# Side-chain replacements in a minibinder against a ubiquitin-like protein

The target was a ubiquitin-like domain-containing protein from the fern family Pteridaceae, possibly a single domain of the full protein.

Target sequence: MAMYIRVKRKRTTYFVHCDPSDTVLNLKTKLSCLTETPPNNQRLILMDSYHVLDDGRTLAQQQVENNAILALTLRKRDGYWEDIDIDMYNGHNVFDVDSN

The site comprised the target's first two strands, the loop between them and one face of a nearby helix. A 94-residue minibinder paired its third strand with the edge of the target's sheet and laid its second helix alongside.

Starting binder sequence: LRAKIKITKDGVKIEIENDDPNITKKELIAAVKLKREQIREILEAVGLDKEALRMVLEIIEGMINELKNGASDVKIVIDPKSKIPLPDRNIVLN

Structure prediction before any mutation:
Amino acid sequence: MAMYIRVKRKRTTYFVHCDPSDTVLNLKTKLSCLTETPPNNQRLILMDSYHVLDDGRTLAQQQVENNAILALTLRKRDGYWEDIDIDMYNGHNVFDVDSN
Amino acid sequence: LRAKIKITKDGVKIEIENDDPNITKKELIAAVKLKREQIREILEAVGLDKEALRMVLEIIEGMINELKNGASDVKIVIDPKSKIPLPDRNIVLN
């Protein structure tokens, strides 16, 4: 039942181990150590649906599946959220082809 | 690259992040592979159950694949729940 998700912000990908029964607040608490940002200044967006995740509901209730990609935006000093700005890569970065 | 491992009676918390802004992609991938083996040895020694260990290693392998596919940087938090026979350790791998 354990799962992991990929949380992306700018050029960073955070891999977070979690459980479908975890609340989004639990997930944000784990992320607070990595981002040095309290949960109430974090916003998570499920990238396949652009759904903004609610703190009090579980990952399963919001259809966050294993290996999901979430965007992380932080609250700015003026109180507004960052725009989504994540580093998506494609075929342009084929620089470490498997040597085996 | 730095790994921090906190071991309690209720589980293990593993944080891995790159602390070297000048590291090359190849050097970073190699460092993650080394940390993977070090973490495997530690988690086996403290008696983490096999399914939790497999998940930890799968997540670290995912980090390696993200780097190979063009990610510029990755950070990992892994927090498996398990009863640990000999808890209360904090380990830092530099």

All structures here, and every gain or loss, were computational estimates rather than measurements. Each round modified the parent sequence, meaning the best design up to that point, and every replacement was in the binder.

## Round 1: V77→L + P80→S

Both positions lay in the binder's third strand. V77 made backbone hydrogen bonds with target F15 and H17 and touched target L34, while P80 only grazed target H17.

The pair ranked better and became the parent sequence. L77 kept those contacts and also reached target K30, whereas S80 remained peripheral. Leucine's longer reach may have helped, as may removing proline from a strand, but the effects were not separated.

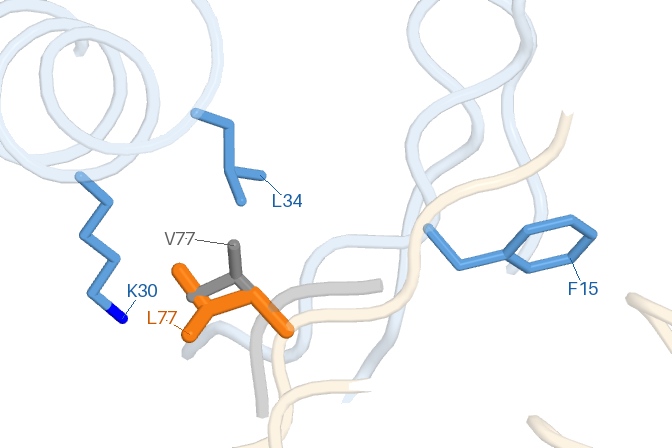
V77→L beside target F15, K30 and L34, with the old side chain in gray, the new one in orange and target residues in blue. Only one of the repeated predictions is pictured each time, with dashes for its possible hydrogen bonds; some don't hold up in repeat predictions, and the text doesn't count them.

## Round 2: M63→L + D79→V

M63, in the binder's second helix, brushed target F15. D79, in the third strand, formed a backbone hydrogen bond to target H17.

This variant ranked worse and was dropped. It could not be placed reliably on the target, so contacts could not show which replacement was responsible.

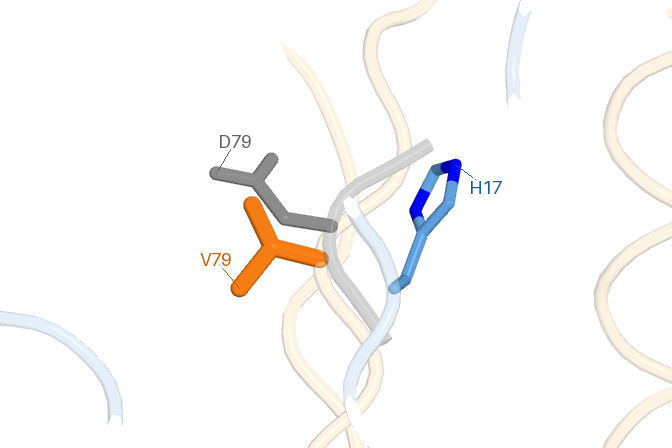
D79→V with target H17.

## Round 3: E66→K + A71→I

From the second helix, E66 formed salt bridges with target R6 and K8, hydrogen-bonded to target T13 and lay against target F15. A71, in the following loop, touched target Y89.

A far weaker binder was predicted, and the parent sequence stayed. No dependable complex emerged. Lysine probably brought repulsion to a positively charged patch, although the loop replacement may also have contributed.

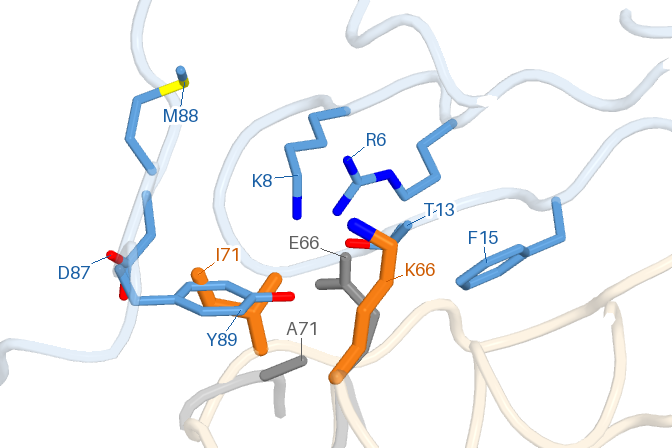
E66→K + A71→I overlaid on the parent sequence's pose, with target R6, K8, T13, F15 and Y89.

## Round 4: E66→F

The glutamate bridging target R6 and K8 was now replaced alone, by an aromatic residue.

The design ranked far worse, and its binding geometry was uncertain. Phenylalanine cannot form salt bridges, and any hydrophobic contact with target F15 apparently failed to compensate.

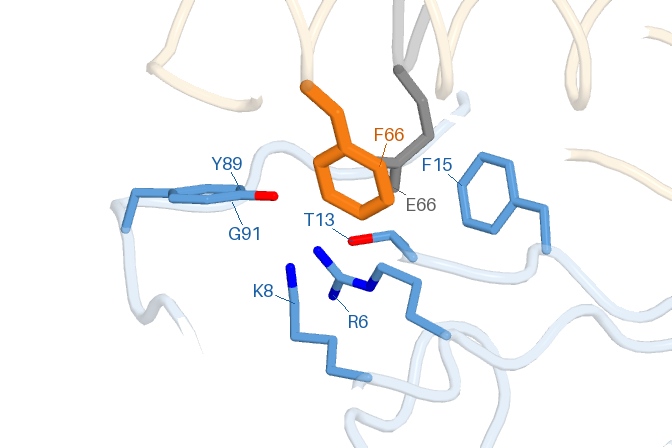
E66→F near target R6, K8, T13 and F15.

## Round 5: E66→D

Aspartate preserved the negative charge that E66 presented to target R6 and K8, on a side chain one carbon shorter.

It ranked worse, so glutamate remained. There was no trustworthy arrangement to inspect, but the result suggested that reach mattered as well as charge.

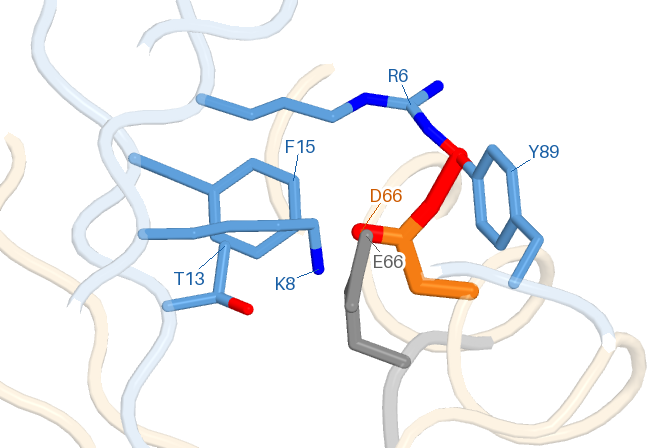
E66→D near target R6, K8, T13 and F15.

## Round 6: M63→A

The helical methionine, which had only marginal contact with target F15, was trimmed to alanine.

This design was expected to be a stronger binder and was carried forward. Despite its size, A63 rested against target F15, and binder M55, K75 and L77 gained contacts with target H17, L34 and V16, respectively. Removing bulk plausibly let the two surfaces settle closer together.

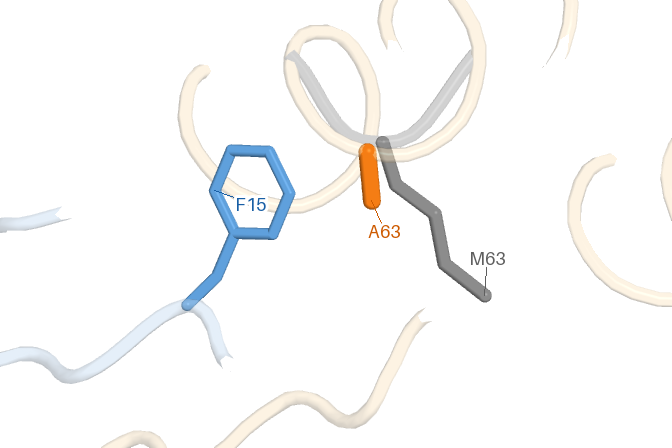
M63→A with target F15.

## Round 7: S80→I

S80, in the third strand and scarcely in contact with target H17, became a branched hydrophobic residue.

The variant ranked worse and was set aside. I80 did lie against target H17, but a salt bridge that the parent sequence made between binder D79 and target K30 disappeared. The new contact may have come at the expense of a more useful one next door.

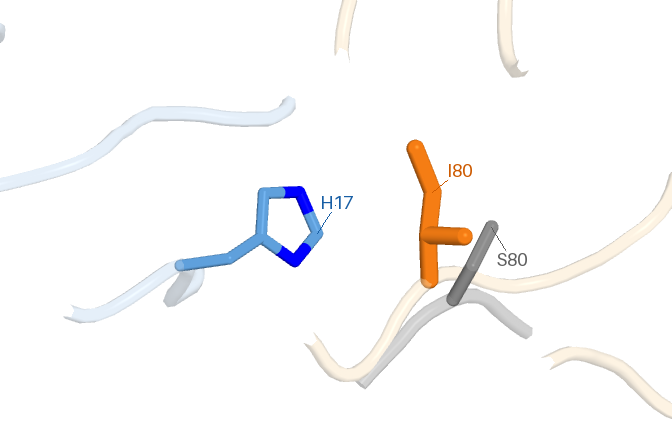
S80→I with target H17.

## Round 8: K75→I

K75, in the third strand, paired through its backbone with target T13 and F15 and touched target T12, Y14 and L34.

Predicted binding weakened, and lysine stayed. I75 retained the same partners, while binder I76 gained contact with target F15 and binder D73 lost contact with target T12. These small shifts did not explain the decline.

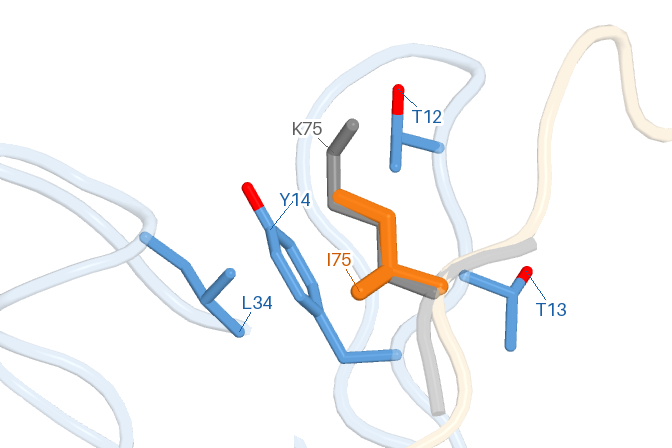
K75→I among target T12, T13, Y14 and L34.

## Round 9: D79→V + S80→R

D79 supplied a backbone hydrogen bond to target H17 and the salt bridge to target K30. Its neighbour S80 sat at the fringe of target H17.

Together the replacements ranked far worse. V79 kept the backbone bond but lost the salt bridge, and R80 leaned on target H17. Binder M55 and E58 lost contacts with target H17 and Y4, and binder S72 lost a hydrogen bond to target R11. Removing an acid and adding a positive charge near target K30 could both have hurt.

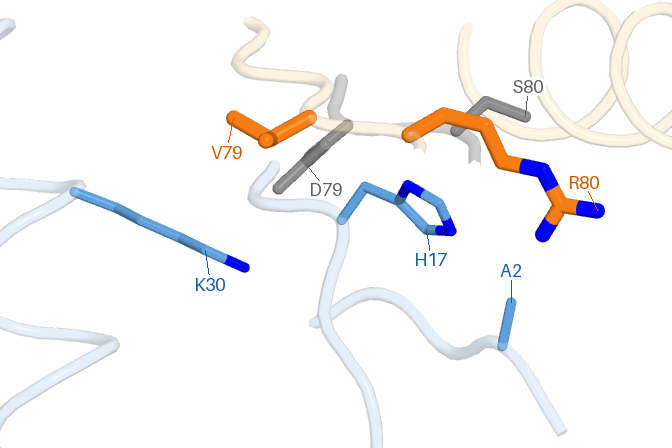
D79→V + S80→R with target A2, H17 and K30.

## Round 10: S80→N

The serine skimming target H17 was exchanged for a somewhat larger polar residue.

Asparagine ranked worse than the parent sequence. N80 made fuller contact with target H17, while binder M55 lost its own. Since isoleucine had also fared worse, size seemed a likelier problem than polarity.

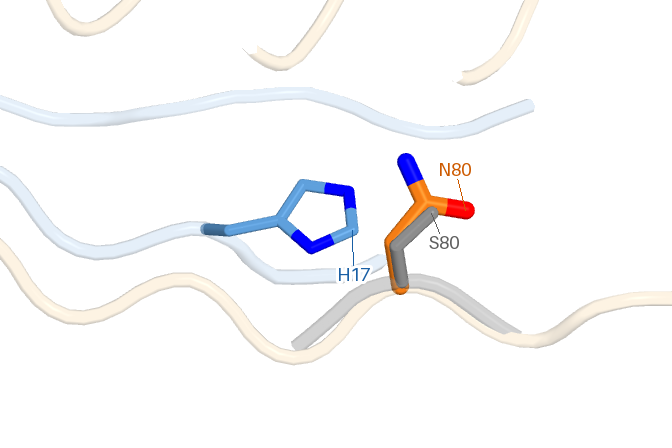
S80→N with target H17.

## Round 11: I59→L

I59, in the second helix, nestled against target Y4, F15 and H17. Leucine offered the same atoms with different branching.

The result was expected to be a far weaker binder. L59 touched the same residues, but binder M55 parted from target H17 and binder S72 lost its hydrogen bond to target R11. This aromatic surface may have required isoleucine's particular shape, although the contacts hardly accounted for so large a drop.

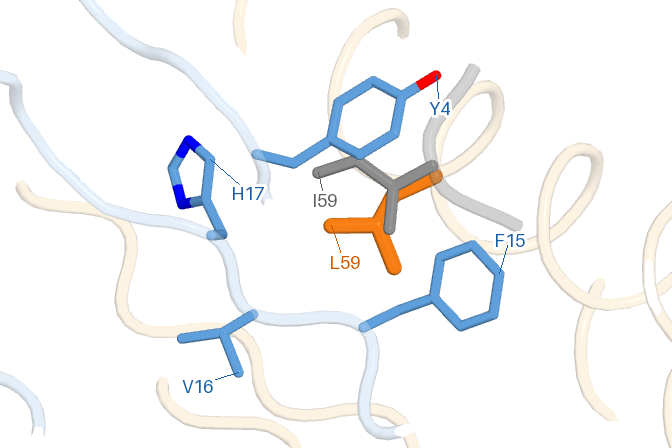
I59→L among target Y4, F15, V16 and H17.

## Round 12: E66→N

A shorter, neutral amide took the place of the glutamate paired with target R6 and K8.

The ranking was far worse. N66 hydrogen-bonded to target K8 and T13 and still touched target F15, but the salt bridges were gone, and binder M55, E58 and L77 also lost contacts. Hydrogen bonding seemed a poor substitute for charge pairing here.

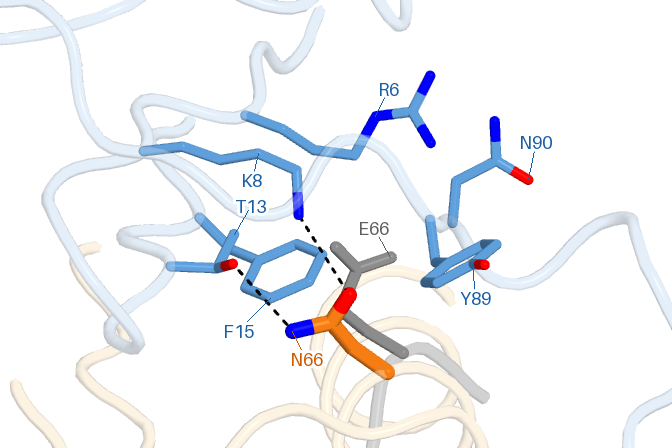
E66→N near target R6, K8, T13 and F15.

## Round 13: L77→F

In the parent sequence, still that of round 6, L77 touched target V16 and K30 while its backbone paired with target F15 and H17.

Phenylalanine ranked far better and was kept. F77 preserved the backbone pairing and lay against K30, C33 and L34 on the target's helix, while binder I76 gained contact with target F15. The broad ring probably covered this largely nonpolar patch more fully than valine or leucine could.

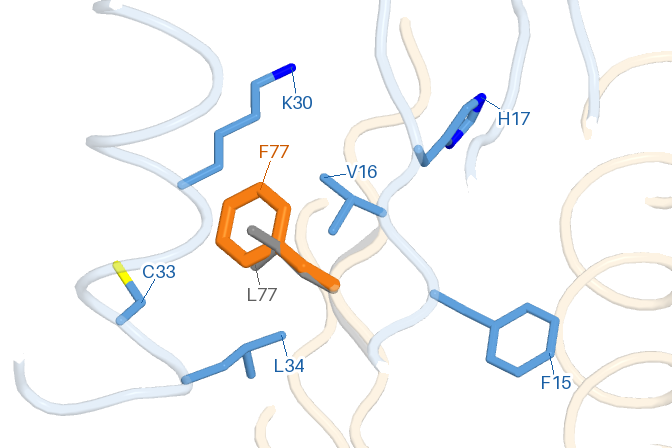
L77→F among target F15, V16, H17, K30, C33 and L34.

## Round 14: E66→D

With F77 in place, aspartate again replaced the glutamate that engaged target R6, K8, T13 and F15.

Binding was predicted to be far weaker, and E66 was retained. D66 kept the salt bridges and the hydrogen bond to target T13, but binder D73 and S72 lost their backbone pairing with target R11. The shorter acid may have reached its partners only by shifting the neighbouring loop and strand.

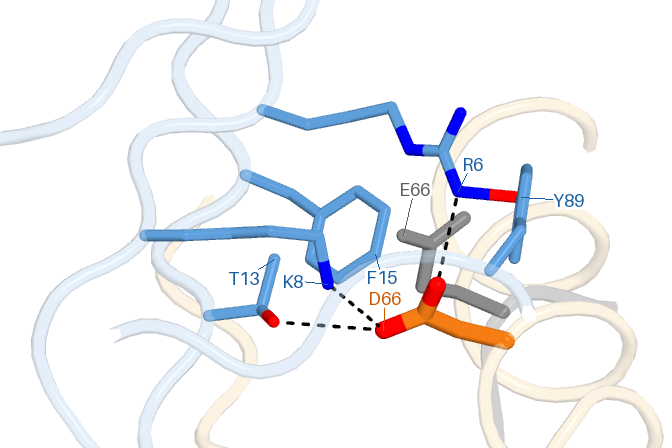
E66→D with target R6, K8, T13, F15 and Y89.

## Round 15: D79→E + S80→V

D79 lay against target K30 and formed a salt bridge with it, while S80 made only glancing contact with target H17.

This combination ranked far worse. Although still acidic, E79 kept only the backbone bond to target H17, which V80 now touched. Binder F77 lost target C33, and binder E58 lost target Y4. Either the longer acid or the bulkier neighbour could have disturbed the strand's fit.

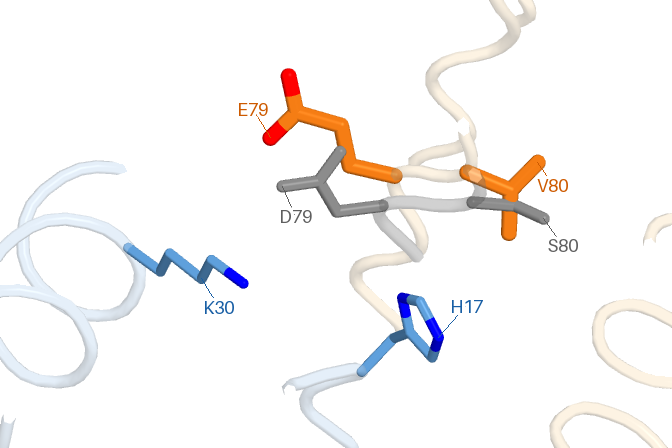
D79→E + S80→V with target H17 and K30.

## Round 16: E66→I

The glutamate facing target R6, K8 and T13 gave way to a branched hydrocarbon side chain.

The variant ranked far worse and yielded no reliable model of the complex. Isoleucine presumably left those charged and polar target residues without a partner.

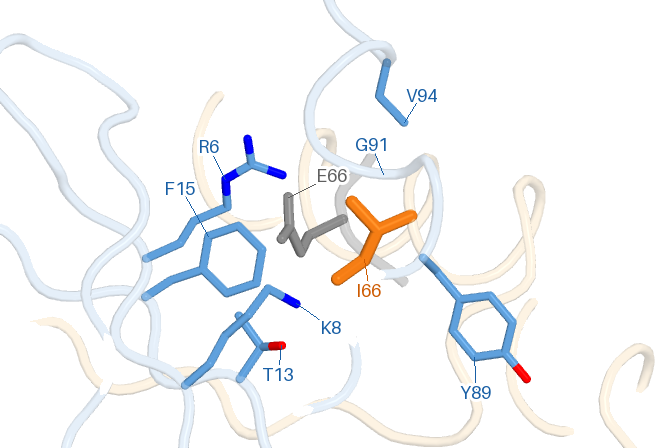
E66→I near target R6, K8, T13 and F15.

## Round 17: S72→D

S72, in the loop before the third strand, touched target R11 and shared a backbone hydrogen bond with it.

Aspartate was expected to give a stronger binder and joined the parent sequence. D72 kept these interactions and added a salt bridge to the same arginine. The gain probably came from placing a complementary charge where the backbone was already well positioned.

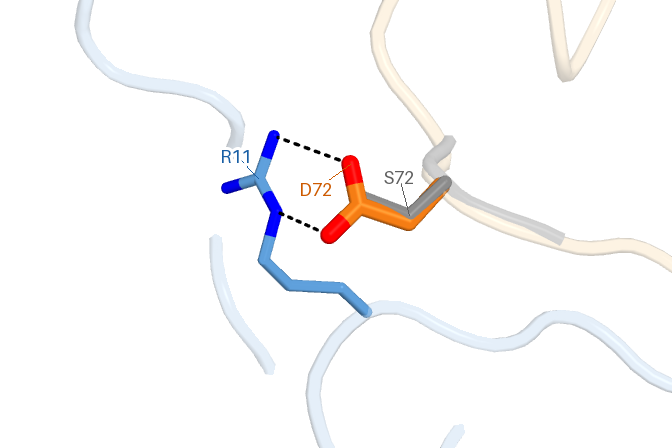
S72→D with target R11.

## Round 18: E15→I

E15, in the binder's second strand, lay just within reach of target C33.

The replacement ranked better and was retained. I15 only brushed target C33 and L34, and binder E17 lost contact with target L34. A nonpolar residue may have suited this hydrophobic edge better than an acid, but the contacts offered no clear explanation.

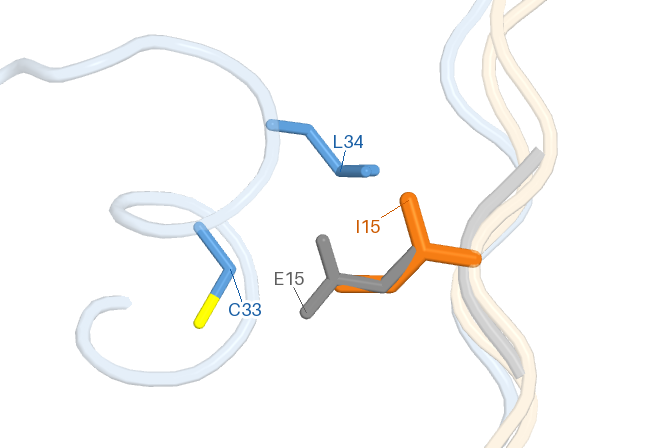
E15→I with target C33 and L34.

## The resulting design

The best design overall came from round 18. It carried E15→I + M63→A + S72→D + V77→F + P80→S and ranked far better than the start.

Final binder sequence: LRAKIKITKDGVKIIIENDDPNITKKELIAAVKLKREQIREILEAVGLDKEALRMVLEIIEGAINELKNGADDVKIFIDSKSKIPLPDRNIVLN

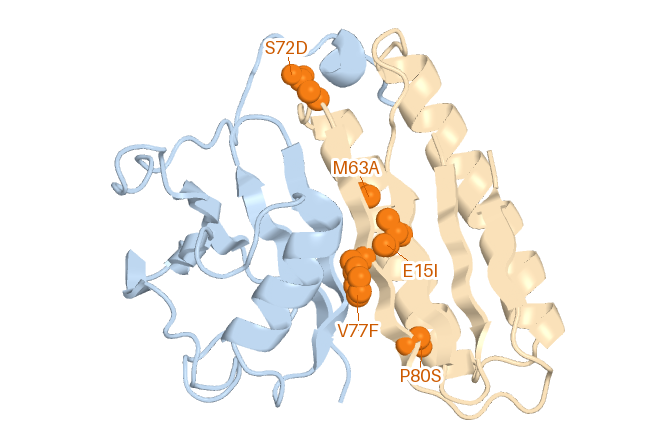
The whole final complex, with the target in pale blue, the binder in pale orange and side chains that differ from the start as orange spheres.

## What this target wanted from a binder

The predictions favored a binder that extended the target's sheet, with the backbones of binder residues 72, 73, 75, 77 and 79 bonding along target R11, T13, F15 and H17. An aromatic ring at binder position 77 suited the target's helix, and isoleucine was preferred to glutamate at nearby binder position 15. On the binder's helix, isoleucine at 59 and a small alanine at 63 best fitted the surface around target F15.

Acidic binder residues surrounded this core: E66 facing target R6 and K8, D72 facing target R11, and D79 facing target K30. Support for D79 was less direct, because it was never replaced alone.

The changes to avoid in the binder were removing or shortening the acid at 66, enlarging the serine at 80, and exchanging K75 for isoleucine or I59 for leucine. Even conservative replacements could be costly, so the predictions favored matching side-chain length and shape as closely as charge.